# Shaping a Helical Minibinder Against a DUF4286 Domain-Containing Protein

The target, a DUF4286 domain-containing protein from the Bacteroidota/Chlorobiota group: MIIYQVEVTVPQDLVEQWLDYMTSHHIDDVVNTGLFVSSELVRVVDPSWDEHVVFRVRYSCESHDKLSRYRSEFAPALMADHTRIFGDRVSAVRTVTEKVWSTHR

The 70-residue starting binder: DDSDLFMQFFDKYERLKARRLLRKDRGEEEDEEDEEEFYAFYEYLEAYYYYLDEGDEEPFLAMYELLSNN

The two are predicted to dock like this:
């Protein structure tokens, strides 16, 4: 299982707008590509910052091939849409991890 | 492959932006090298979005060459 994580840094005055954007359309647009099996959105509680909130959006992907297809075919347009709205006030740092071990069988 | 290079440059831009935002949040001083790199990738991405919108690839190719050689 491949985890595609987007860590997003959002100024306090944009948090409501950003959450509405993500939960109303954007996350569904990503999942509806058919290349991810699940998603979750969490808020980083510790550490914390005075003027920003950090969120993590995690998309579970079954293979590197599917993630590569997402990043080549869909990601540019979806990332452009987010950047057009939020500009340089919001950052979105991406990491990819591969499950090495878990307690579930 | 142009899509792979776009994603690499976009990832660098977003990492620099995140450091910049959190540095400002803590009242920390700006790093001159980070600021120069941030604006270079910002201009690259603006040229790419202009290319997507207008179909004029000349500004994008110019910034791509500059960033790839430096």
């Amino acid at each position: 299982m491949i985890i595609y994580q987007v860590e997003v840094t959002v100024p306090q005055d944009l948090v409501e707008q950003w959450l509405d954007y993500m939960t109303s359309h954007h996350i569904d647009d990503v999942v509806n590509t058919g290349l991810f099996v699940s998603s979750e959105l969490v808020r980083v509680v510790d550490p914390s910052w005075d003027e920003h909130v950090v969120f993590r959006v995690r998309y579970s992907c079954e293979s590197h091939d599917k993630l590569s297809r997402y990043r080549s075919e869909f990601a540019p347009a979806l990332m452009a849409d987010h950047t057009r709205i939020f500009g340089d006030r919001v950052s979105a740092v991406r990491t990819v991890t591969e499950k090495v071990w878990s307690t579930h069988r | 492959d142009d899509s792979d290079l776009f994603m690499q440059f976009f990832d660098k831009y977003e990492r620099l932006k995140a450091r910049r935002l959190l540095r400002k949040d803590r009242g920390e001083e700006e790093d001159e090298e980070d600021e120069e790199e941030f604006y270079a990738f910002y201009e690259y991405l603006e040229a790419y979005y202009y290319y997507l919108d207008e179909g004029d690839e000349e500004p994008f190719l110019a910034m791509y060459e500059l960033l790839s050689n430096n």

The site on the target combined a helical stretch (R71 to R84), a loop (G87 to V90), strand residues (T9, H52 and S91 to T95) and a second loop (W49 to E51). The binder's first helix initially made most of the contacts, while its second contributed Y49.

Nothing was measured in a laboratory: all structures and outcomes were computed. Each mutant was built from, and compared with, the best design so far, called the incumbent.

## Mutant 1: L22I + D25I

Binder L22 rested against target T9 and W49, while D25 hydrogen-bonded to the target backbone from D50 to H52 and to the H52 side chain. The mutant was predicted to bind worse, and no reliable binding arrangement emerged. Isoleucine cannot make aspartate's side-chain hydrogen bonds, a plausible cause, although L22I may have contributed.

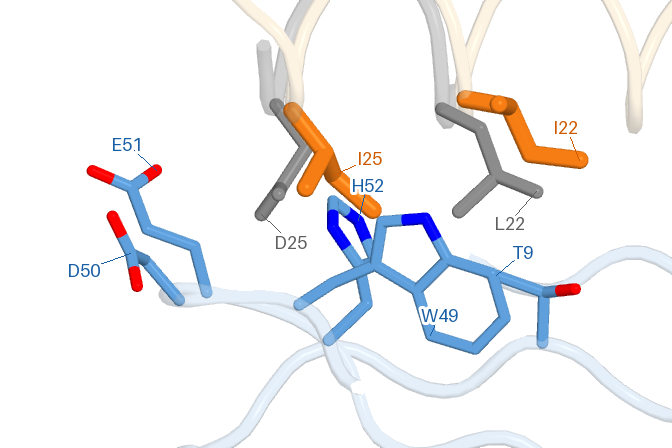
D25I and L22I, overlaid on the earlier design's pose near T9, W49 and H52, with old side chains gray, new ones orange and target residues blue. In every panel, a dashed line is a polar contact in that particular model; only those that persist from model to model count as bonds in the text.

## Mutant 2: D25N + Y49V

Binder D25 held the target's D50–H52 segment, and Y49 lay against target A80 and T83. Predicted affinity was lower, with the binder's placement uncertain. Asparagine keeps aspartate's size but trades an acceptor oxygen for a donor group, which may have suited the loop poorly. Valine may also have been too short at 49.

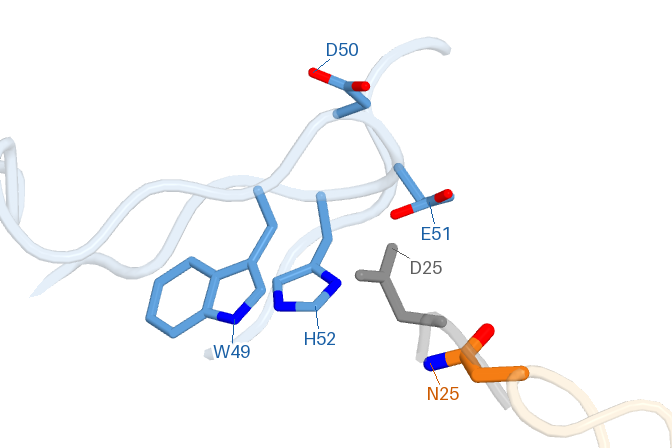
D25N beside target W49, D50, E51 and H52.

## Mutant 3: F38Y + L45I

Neither F38 nor L45, both in the binder's second helix, touched the target consistently. The modelled interface improved, and this mutant became the incumbent. Y38 grazed target D88, I45 made no lasting contact, and binder D53 gained a salt bridge to target R84. A small shift of the helix might have been responsible, but the contacts did not single out either mutation.

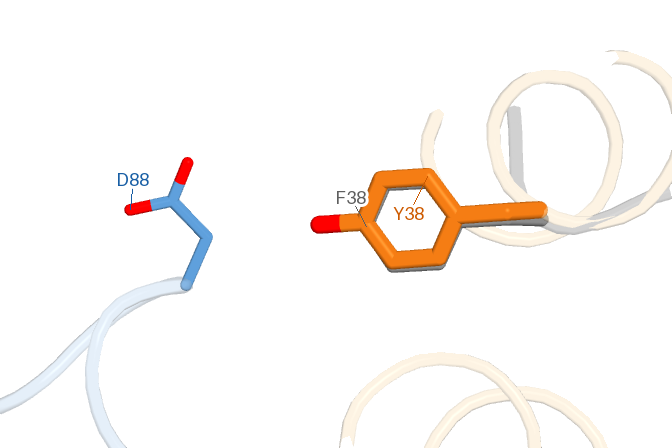
F38Y beside target D88.

## Mutant 4: L21I + Y42K

Binder L21 contacted target T9, R89 and V90, whereas Y42 had no stable partner. The pair was computed to be favorable and was carried forward. I21 lay against H52, R89, V90 and S91. K42 formed a salt bridge with target D88, which also gained a hydrogen bond from binder Y38. Supplying this carboxylate with a positive charge and a donor probably helped, as may the repacking at 21.

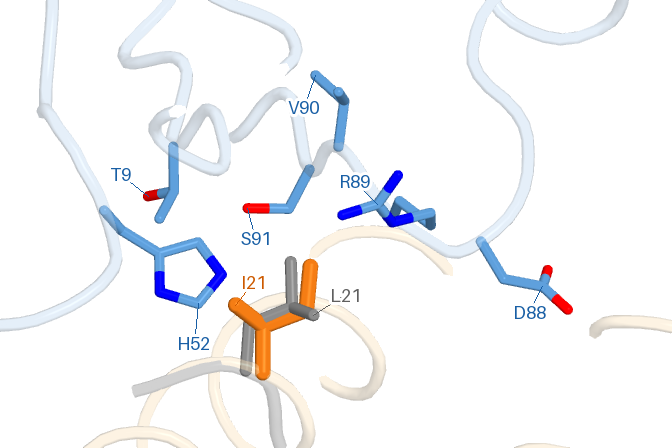
L21I among target T9, H52 and D88 to S91.

## Mutant 5: K17W + R26I

Binder K17 hydrogen-bonded to the backbone of target G87 and V90 and lay along D88, V90 and S91. Binder R26 leaned on target W49. The mutant was predicted to bind far worse and could not be placed with confidence. Lysine's slender chain can bring an amino group to several backbone carbonyls, a role that tryptophan probably could not fill. The cost of R26I was not separable.

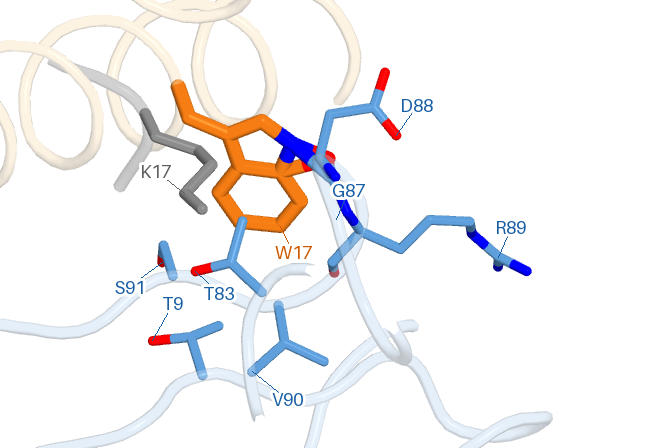
K17W near target T83 and G87 to S91.

## Mutant 6: F10Q + E14I

Binder F10 sat on target M79, and E14 touched A92 and hydrogen-bonded to its backbone. Predicted affinity fell sharply, leaving no dependable model of the complex. Exchanging an aromatic ring for a polar group, and a carboxylate for a hydrocarbon, likely mismatched both spots.

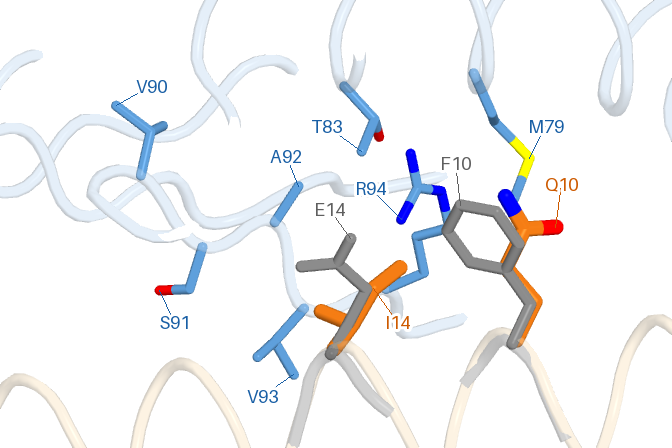
E14I and F10Q, overlaid on the earlier design's pose near target M79 and A92.

## Mutant 7: L22R + Y49I

Binder L22 touched target W49, and binder Y49 covered target A80 and T83. The result was predicted to bind better, so both mutations stayed. R22 kept the W49 contact, though binder R26 lost its own. I49 retained A80 and T83 and added R84, while binder D25 gained contact with target D50. Arginine can lie favorably against an indole ring, and isoleucine may have fitted the target helix more closely. Either could explain the gain.

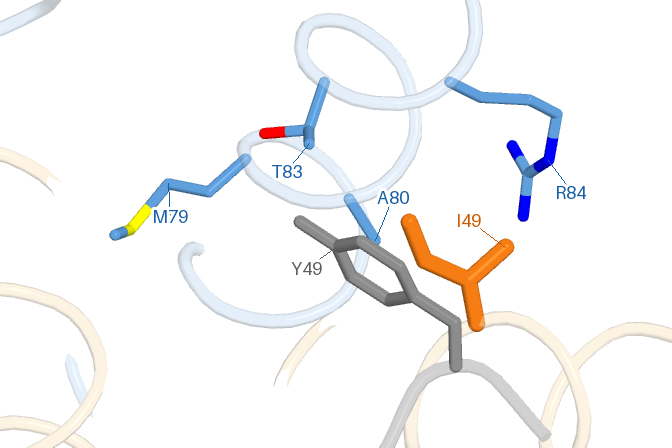
Y49I beside target M79, A80, T83 and R84.

## Mutant 8: S3V + M7L + F10Y + A18L

In the binder's first helix, S3 had no steady partner, M7 contacted target P76 and M79, F10 contacted M79, and A18 only brushed S91 and V93. The modelled interface improved, and all four mutations entered the incumbent.

V3 reached target S72, and L7 lay against R71 and M79. Y10 kept its packing while hydrogen-bonding to T83 and the M79 backbone. L18 spanned T9, W49, S91 and V93, and binder Y13 also met T83. Filling the space over the strands and adding a well-placed hydroxyl were both plausible benefits, though neither was tested alone.

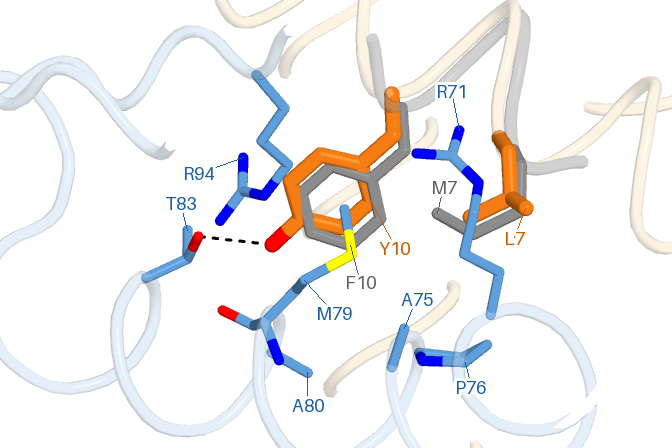
F10Y and M7L near target R71, P76, M79 and T83.

## Mutant 9: Y10E + D11A + E14K + L18V

Binder Y10 engaged target M79 and T83, D11 grazed R94, E14 bonded to the A92 backbone, and L18 covered T9, W49, S91 and V93. The combination was computed to be strongly unfavorable, with no trustworthy pose. Losing the ring at 10, reversing the charge at 14 and shortening 18 could each have done damage.

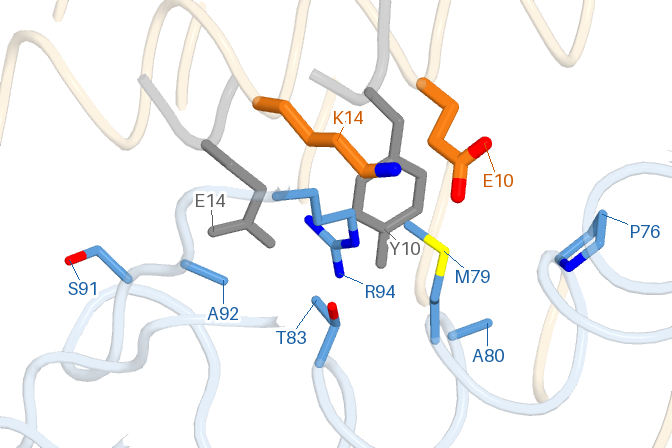
E14K and Y10E near target M79, T83, A92 and R94.

## Mutant 10: Y10W + L66Y

Binder Y10 made hydrogen bonds to target M79 and T83, while L66, in the third helix, had no regular target contact. Predicted affinity was essentially unchanged, and the incumbent stood. W10 lay on M79 and A80 without those bonds, Y66 found no partner, and binder L7, Y13 and Y48 each lost a contact. The larger ring may have compensated, suggesting that aromatic packing mattered more here than the hydroxyl.

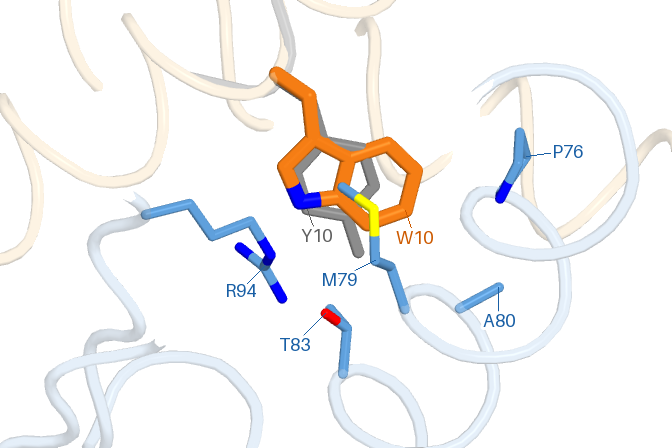
Y10W beside target P76, M79, A80 and T83.

## Mutant 11: Y48V + L52D

Binder Y48 rested on target P76 and A80, and L52 lightly touched A77, A80 and R84. The mutant was predicted to bind about as well, and was not adopted. Neither new side chain held a contact. Among other shifts, binder Y50 and the I49 backbone engaged target R84, while binder E46 approached the like-charged D88. This edge of the interface seemed able to rearrange at little net cost.

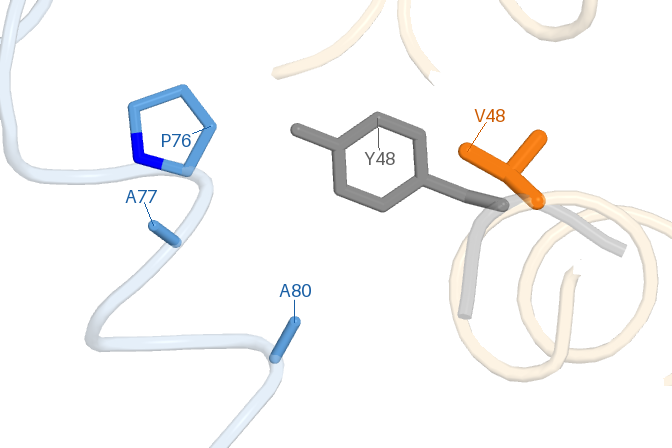
Y48V near target P76, A77 and A80.

## Mutant 12: Y10V + E14F + L18M + I21Y

Binder Y10 and E14 bonded to target M79 and A92, respectively, while L18 and I21 covered the surface around S91. The modelled interface deteriorated severely, and no convincing arrangement remained. Valine removed the ring at 10, and new rings at 14 and 21 may have crowded the strands, but the four effects could not be separated.

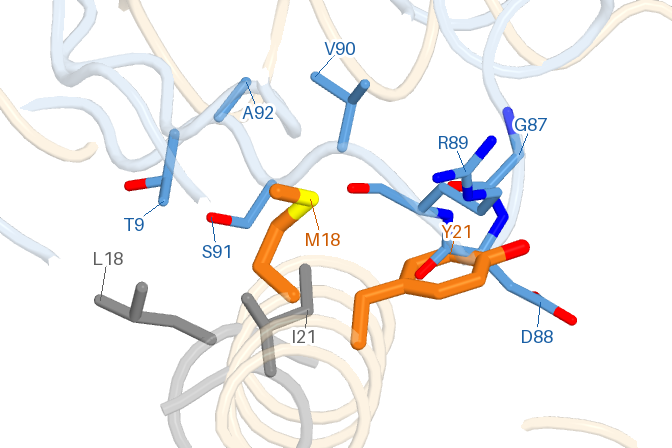
I21Y and L18M, overlaid on the earlier design's pose near target T9 and G87 to A92.

## Mutant 13: L7Q + D53W

Binder L7 contacted target R71 and M79, and D53 formed a salt bridge with R84. These mutations were computed to be unfavorable. Q7 hydrogen-bonded to the R71 backbone but left M79, while W53 lay against target D81 and R84. The new contacts apparently did not repay the loss of nonpolar packing and a charge pair.

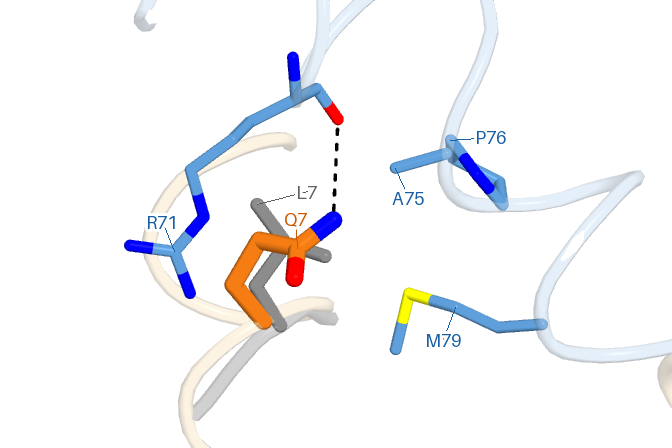
L7Q near target R71, P76 and M79.

## Mutant 14: Y10F + Y13I + R22E + I49K

Binder Y10, Y13 and I49 all met target T83, and R22 lay on target W49. Predicted affinity was much lower. F10 touched M79 and T83 without hydrogen bonds, and I13, E22 and K49 held no contacts. Binder L18 also lost W49 and S91, although R20 gained a salt bridge to target D88. Besides the lost packing, charge may have mattered, since E22 was near the target's acidic D50–E51 loop and K49 near its R84.

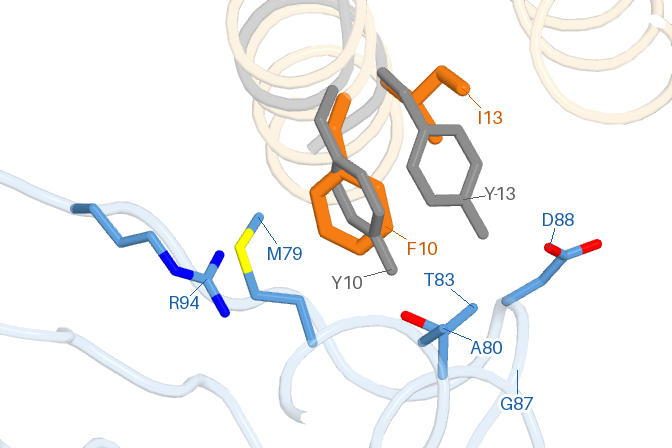
Y10F and Y13I near target M79, A80 and T83.

## Mutant 15: Y44L + D53E

Binder Y44 had no persistent target contact, and D53 paired with target R84. The mutant was predicted to bind better and replaced the incumbent. L44 likewise made no contact, E53 preserved the salt bridge, and binder Y10 gained a hydrogen bond to the target's A80 backbone. Glutamate's extra reach may have eased the pairing, although an indirect effect of Y44L remained possible.

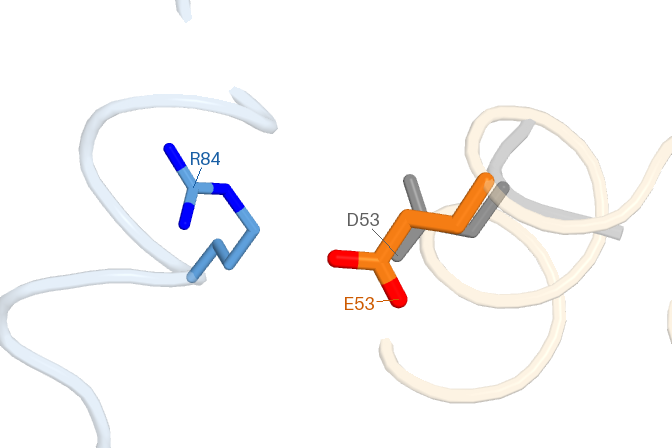
D53E beside target R84.

## Mutant 16: E14M + D25I

Binder E14 bonded to the target's A92 backbone, and D25 to H52 and the backbone of D50 and E51. The modelled interface deteriorated greatly. M14 made only a backbone hydrogen bond to S91, I25 merely touched H52, and binder L18 lost target W49. Both carboxylates had probably served as anchors. D25 had sat close to the like-charged D50, but removing that repulsion brought no net benefit.

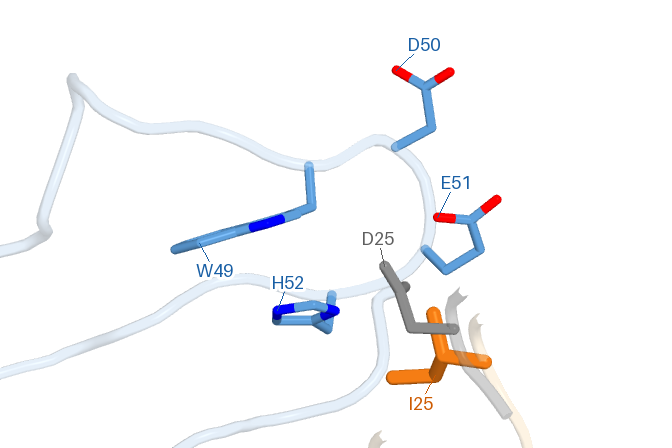
D25I beside target W49 to H52.

## Mutant 17: K17V + D25L

Binder K17 and D25 each hydrogen-bonded to the backbone of a different target loop. Replacing both was computed to be highly unfavorable, and the binder had no well-defined position. Valine and leucine lack polar side-chain groups, so both attachments were probably lost.

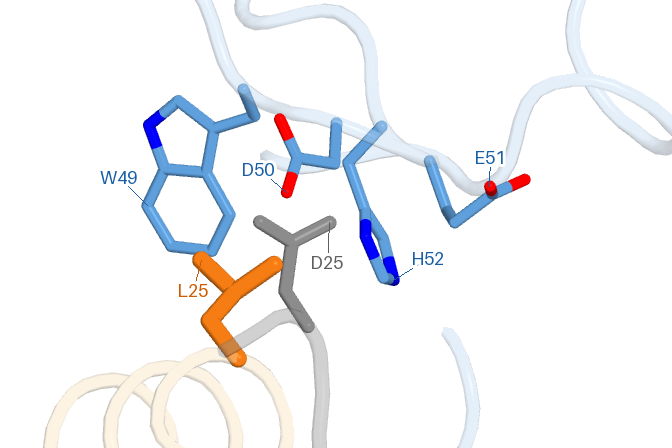
D25L, overlaid on the earlier design's pose near target W49 to H52.

## What the target wants from a binder

The best design was mutant 15: DDVDLFLQFYDKYERLKLRRIRRKDRGEEEDEEDEEEYYAFKELIEAYIYYLEEGDEEPFLAMYELLSNN

It carried S3V, M7L, F10Y, A18L, L21I, L22R, F38Y, Y42K, Y44L, L45I, Y49I and D53E. It was predicted to bind far better than the starting design, with a confidently modelled interface.

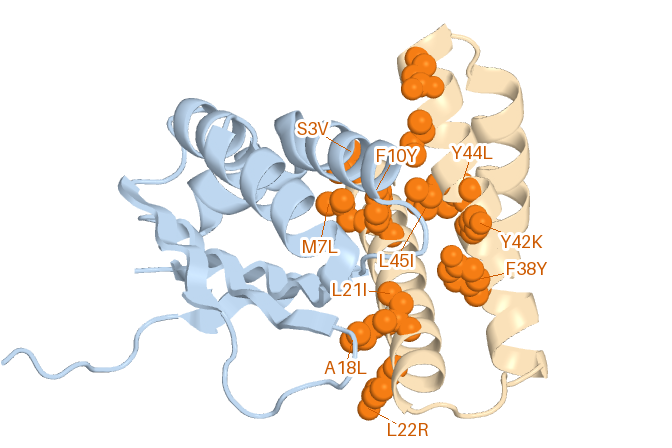
The final complex, with the target pale blue, the binder pale orange and side chains that differ from the start as orange spheres.

Because mutations always came in groups, preferences at single positions are inferences. The predictions favor three polar anchors on the binder's first helix: E14 for the target's A92 backbone, K17 for G87 and V90, and D25 for the D50–H52 segment. Every mutant that replaced one was predicted to bind worse.

Around these anchors, they favor an aromatic ring at binder position 10 over target M79, with tyrosine retained and tryptophan tolerated. Aliphatic side chains suit positions 7, 18, 21 and 49, and arginine suits 22, against target W49. On the second helix, they favor complementary partners for target charges: Y38 and K42 for D88, and E53 for R84. Binder positions 48, 52 and 66 appear more forgiving.

The predictions argue against hydrophobic replacements for the polar anchors, small or charged residues at 10, and side chains that give up packing or bring like charges together, as E22 and K49 may have done.